# Exploring a minibinder's interface with SecB

SecB is a chaperone that holds bacterial proteins unfolded before export, and the version targeted here comes from *Bartonella quintana*. The site combines an exposed strand edge with neighboring helices, which present a hydrophobic patch bordered by charged residues.

Target sequence: MVKSEINNNGGEPVFAVLTQYLKDFSFENPSAPRSLRPREKAPQIDININVNANPIGDDNYDVVLSLSVKANDNNETLFHVELIYGGVFHIKDIPQEHIMPLVFIECPRLLFPFARQIISDATQNGGFPPLWIDPIDFAALFQKRVAEEQKNSQTQPS

The starting design, an 86-residue minibinder: GNFNIRVFRIEEEGGYIIELEIYDENGRLLSLNQYFLPFDEDRPPSEEEMQEFIDELERIAREFDPDDPDEFERRVRELIRRFRNR

Backbone model:
Amino acid sequence: MVKSEINNNGGEPVFAVLTQYLKDFSFENPSAPRSLRPREKAPQIDININVNANPIGDDNYDVVLSLSVKANDNNETLFHVELIYGGVFHIKDIPQEHIMPLVFIECPRLLFPFARQIISDATQNGGFPPLWIDPIDFAALFQKRVAEEQKNSQTQPS
Amino acid sequence: GNFNIRVFRIEEEGGYIIELEIYDENGRLLSLNQYFLPFDEDRPPSEEEMQEFIDELERIAREFDPDDPDEFERRVRELIRRFRNR
């Protein structure tokens, strides 16, 4: 059987979540149980969020949410949560102009609720009120990024 | 070919989002990074401080190695740490 013409590189578009994974997670409550005393004033909450997406070969993309949450009362840390949560996405036979919205919007959007729940469960299990990180509107963010690109591209027509 | 590096500064309520995108010469995405930088309401970053952060981020990105992304991530993490301790 001759197979040279059977290779189908333009087949059906594929967007699939191959796996989701917890890359790193820590919860520290270093002054427990003293940190759980009633307080007159809400603690200061510091949140750091990073999103990273990289191709990893074979039409796969590794998309990672890195979240850091620290609650402080004056110079005392009440709790500190670190979370790195990822997913591997298979994106095949999709035109290049459509890959960017998938990676910029859909991949992090799919992962965020899981990461958010892990943070909430950790703070609750730590003896604190559950902390819900505000949702990120990845579609709105992508729209703003496209608008910024359009401003930059208006200098030299070709 | 050289990498095509794009950096966007996006204003959000309570902070900035800095988006760094690295593409190969064919326009294929090599790395997408979004850094959510909240305001310190007592000392928000100045325009000069933000521009210095973006300039250094671009410098680090020019040395991006797709076969060693961990070094890139280490350098950016250190930059963010310095920026937050300013």

The binder's third strand pairs with SecB's strand through backbone hydrogen bonds to Ile49, Val51 and Ala53. Its first two strands cover the target's helices, around Phe104, Leu141 and Arg145. All structures and binding effects here are model predictions, so experiments could show something different.

## Q34R

Binder Gln34, in the third strand, rests against SecB's Val51 and shares a backbone hydrogen bond with it. Arginine here is computed to be probably unfavorable, so the starting sequence remains the working design.

Arg34 keeps the backbone pairing but trades its packing against the target's Val51 for contact with Phe104, including a hydrogen bond to that residue's backbone. Placing a charge beside the hydrophobic patch may cost more than this returns.

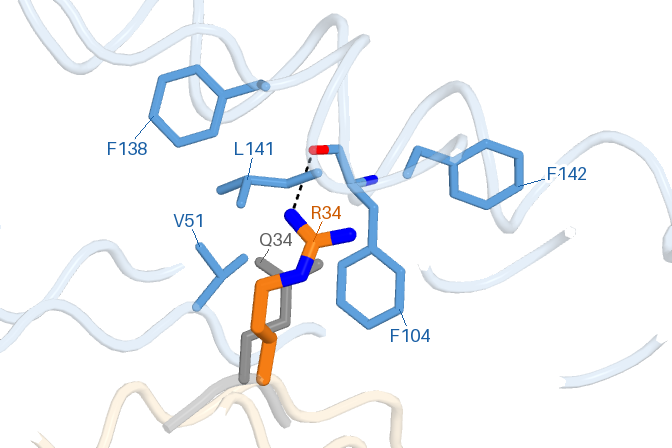
Q34R near target Val51, Phe104, Phe138, Leu141 and Phe142, with the old side chain gray, the new one orange and target residues blue. These views use one predicted model apiece and draw its polar contacts as dashes; the text counts only contacts that most of the models share.

## L32V

On the same strand, binder Leu32 pairs with the backbone of SecB's Ala53 and leans on both Ala53 and Phe104. Shortening it to valine is computed to be strongly unfavorable, and leucine stays.

Val32 retains those contacts and also meets the target's Met100 and Val103, so the contacts do not explain the drop. One possibility is that a side chain branching so near the backbone fills the space less well.

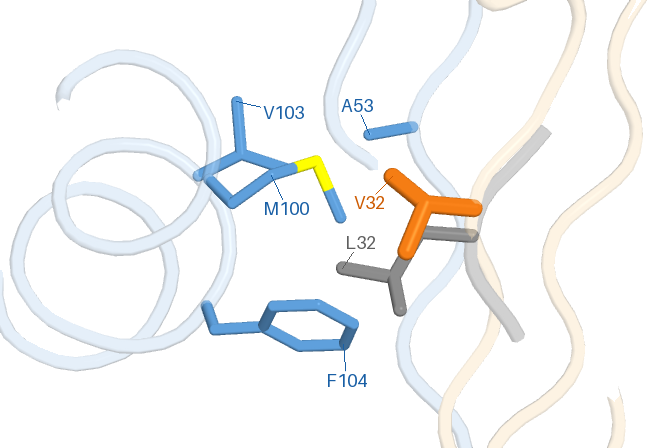
L32V with target Ala53, Met100, Val103 and Phe104.

## L30I and L32E

This variant changes binder Leu30, which grazes SecB's Asn54 and Pro55, to isoleucine, and Leu32, against the target's Ala53 and Phe104, to glutamate. The pair is computed to be highly unfavorable and is dropped.

The binder can no longer be placed reliably on the target. A carboxylate facing the hydrophobic patch is a plausible cause, though neither substitution is tested alone.

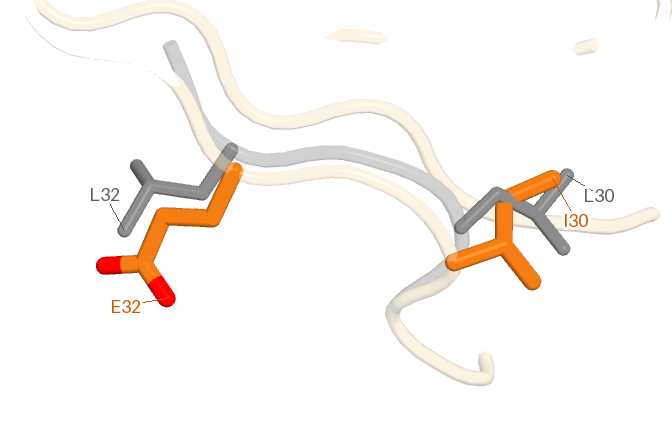
L30I and L32E, with the old binder overlaid on the new pose and no target residue near enough to draw.

## E19F

Binder Glu19, in the second strand, lies against SecB's Arg145. Replacing it with phenylalanine is computed to be favorable, and E19F enters the working design.

The ring still touches the target's Arg145 but also reaches Phe104, Leu141 and Phe142. The likely benefit is that a nonpolar side chain now covers a nonpolar surface, where glutamate would be costly to pull out of water.

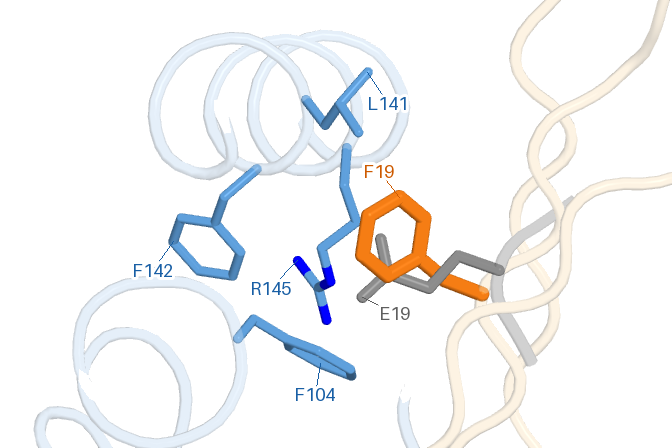
E19F among target Phe104, Leu141, Phe142 and Arg145.

## N4R

Asn4, in the binder's first strand, has no lasting contact with SecB. Substituting arginine is computed to be neutral and is not kept. The longer side chain finds no steady partner either, which probably explains the indifference.

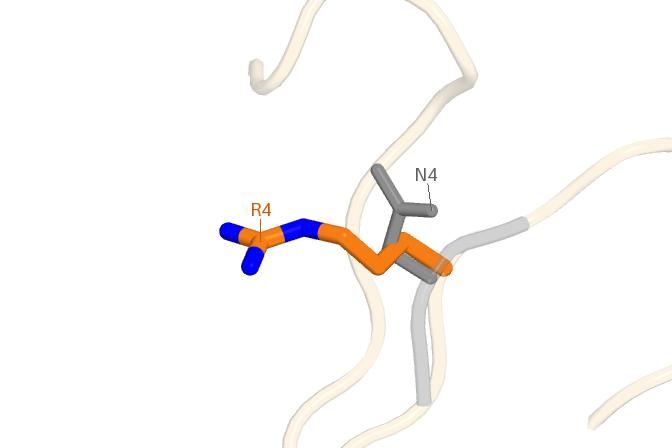
N4R, with no target residue close enough to show.

## E12I and R28E

Binder Glu12, in the first strand, forms a salt bridge with SecB's Lys144, while binder Arg28 brushes the target's Gln96 from a loop. Changing them to isoleucine and glutamate, respectively, is computed to make little difference, and the working design stands.

Ile12 lies against the target's Lys144, and Glu28 remains peripheral. Packing along the lysine's hydrocarbon stem may offset the lost salt bridge.

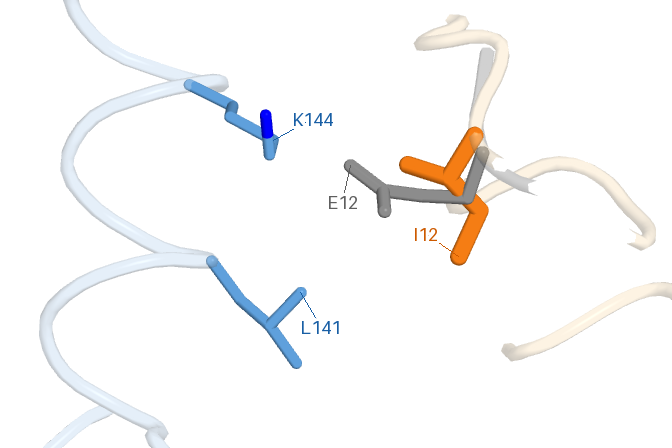
E12I beside target Leu141 and Lys144.

## G1S and E12I

Isoleucine again replaces binder Glu12, the partner of SecB's Lys144, this time alongside serine at binder Gly1, which has no stable target contact. Together they are computed to be slightly favorable, and both are carried forward.

Ser1 gains no steady partner, and Ile12 only skims the target's Leu141 and Lys144. The contacts do not explain the small gain, and neither substitution can take sole credit.

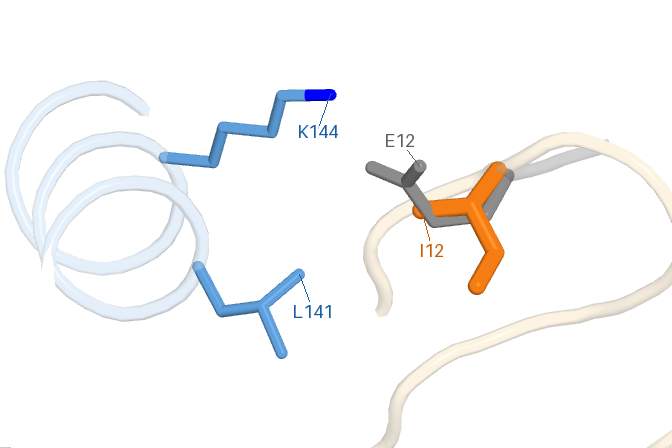
E12I in the variant with G1S, near target Leu141 and Lys144.

## R28E

Binder Arg28, in glancing contact with SecB's Gln96, now becomes glutamate on its own. The reversal is computed to be neutral, so arginine remains. Glu28 touches the same residue just as lightly, suggesting that charge matters little at this loop position.

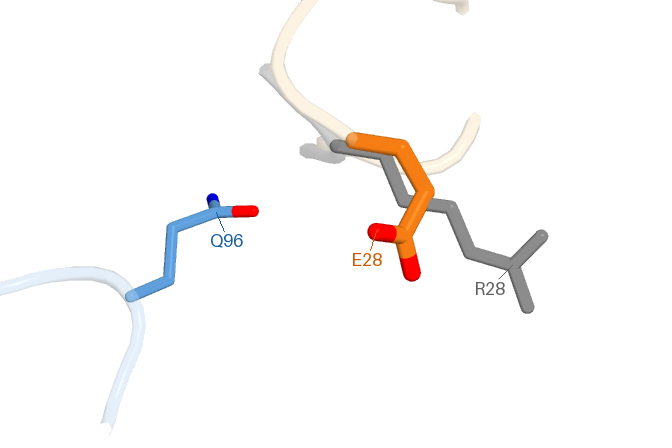
R28E near target Gln96.

## E73Y

From the binder's second helix, Glu73 touches and hydrogen-bonds to SecB's Asn52. Tyrosine is computed to be slightly favorable and joins the working design.

Tyr73 lies against the target's Asn52 and forms hydrogen bonds with Asn54 and the backbone of Ala53. Binder Ser31 meanwhile switches its hydrogen bond from that Asn54 to the Ala53 backbone. A ring with a polar group may suit this surface by offering both packing and hydrogen bonding.

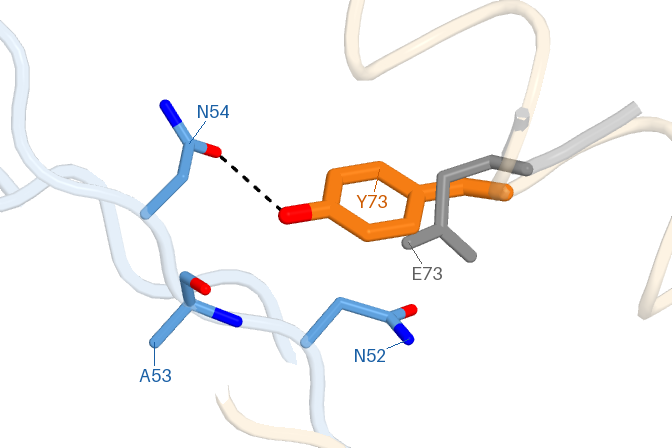
E73Y with target Asn52, Ala53 and Asn54.

## R28Q and R84H

Two binder arginines sit at the margins, Arg28 just reaching SecB's Gln96 and Arg84, in the second helix, grazing its Asp46 and Asn48. With glutamine and histidine in their places, computed binding is essentially unchanged, and neither is adopted.

Gln28 has no persistent contact, and His84 only brushes the target's Asp46. Both arginines seem to contribute little.

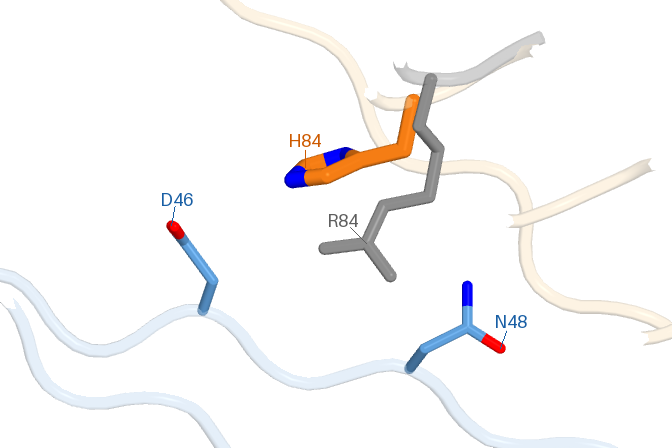
R84H near target Asp46 and Asn48.

## F19I

Binder Phe19 sits among SecB's Phe104, Leu141, Phe142 and Arg145. An isoleucine here is computed to be neutral, and the working design keeps phenylalanine.

Ile19 reaches only the target's Phe104 and Leu141. That this suffices suggests the earlier gain comes from replacing glutamate with a hydrophobic residue, with no special need for a ring.

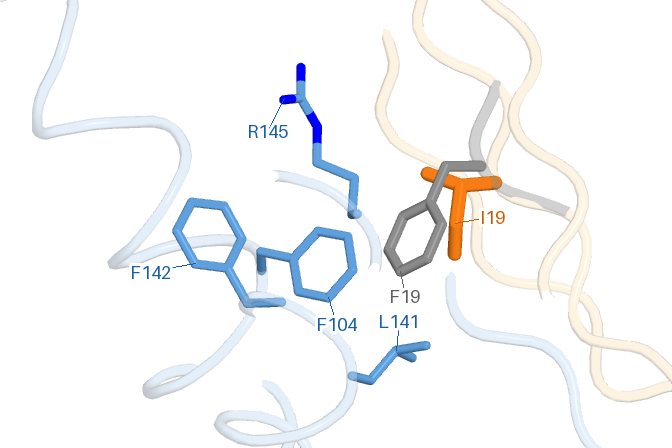
F19I with target Phe104, Leu141, Phe142 and Arg145.

## Y73H

Binder Tyr73 spans SecB's Asn52, Ala53 and Asn54. Histidine is computed to do about as well, leaving tyrosine in place.

His73 loses the bond to the target's Ala53 backbone but still touches Asn52 and hydrogen-bonds to Asn54. Those shared interactions may be what makes either polar ring suitable.

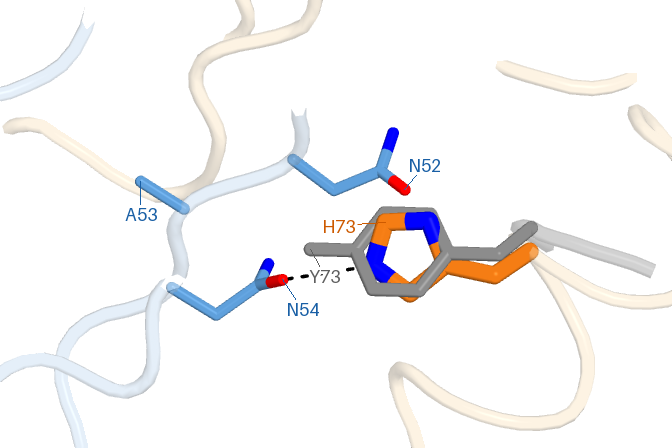
Y73H beside target Asn52, Ala53 and Asn54.

## I10Y

In the binder's first strand, Ile10 lies across SecB's Lys144, Arg145 and Glu148. The computed effect of tyrosine is negligible, so it is not retained.

Of those target residues, Tyr10 touches only Lys144, and binder Phe8 loses contact with SecB's Glu148 and Glu149. The broad ring may supply enough nonpolar surface to compensate.

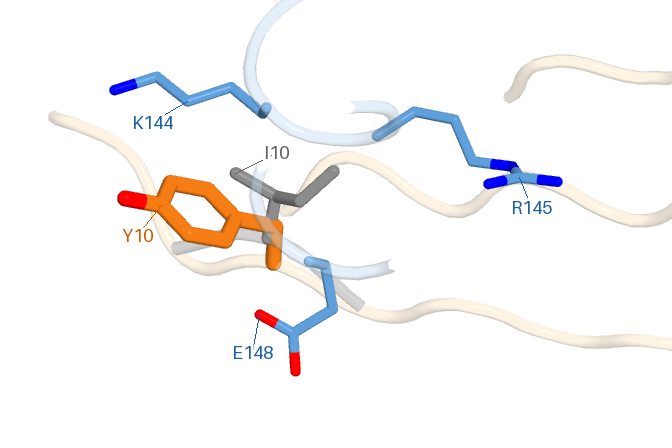
I10Y with target Lys144, Arg145 and Glu148.

## I10Q

The same Ile10, against SecB's Lys144, Arg145 and Glu148, now becomes glutamine. This substitution is computed to be unfavorable, and isoleucine stays.

Gln10 touches the target's Lys144 and hydrogen-bonds to its backbone, while binder Arg6 loses its salt bridge to SecB's Glu149. Since tyrosine is tolerated with similarly narrow contacts, the penalty may reflect glutamine's smaller nonpolar surface or that lost bridge.

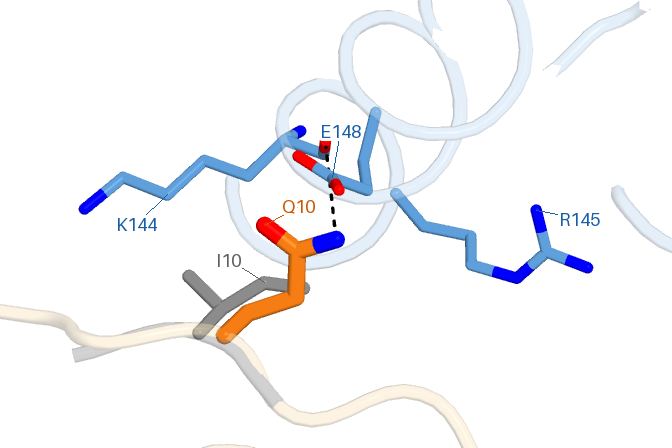
I10Q with target Lys144, Arg145 and Glu148.

## The final design

The best design carries G1S, E12I, E19F and E73Y, a combination computed to be far more favorable than the start.

Final sequence: SNFNIRVFRIEIEGGYIIFLEIYDENGRLLSLNQYFLPFDEDRPPSEEEMQEFIDELERIAREFDPDDPDEFYRRVRELIRRFRNR

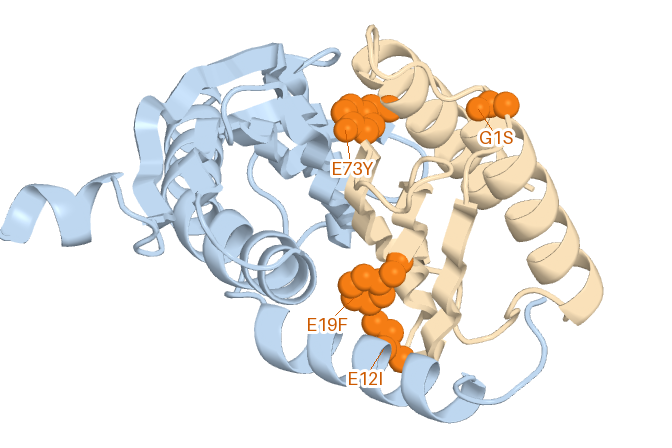
The final complex, with SecB pale blue, the binder pale orange and side chains that differ from the start as orange spheres.

## What SecB wants from a binder

The predictions favor a strand that extends SecB's sheet, with binder positions 32, 34 and 36 pairing with the target's Ala53, Val51 and Ile49. Over the hydrophobic patch, they favor leucine at binder position 32 and a hydrophobic residue, phenylalanine or isoleucine, at 19. Position 10 suits isoleucine or tyrosine despite its charged surroundings, and a polar ring at 73 appears to add a little along the target's asparagines.

The changes to avoid, by these predictions, are valine at 32, glutamine at 10 and probably charge near the hydrophobic patch at 19, 32 or 34. Binder positions 4, 28 and 84 tolerate the substitutions tried but offer no computed gain.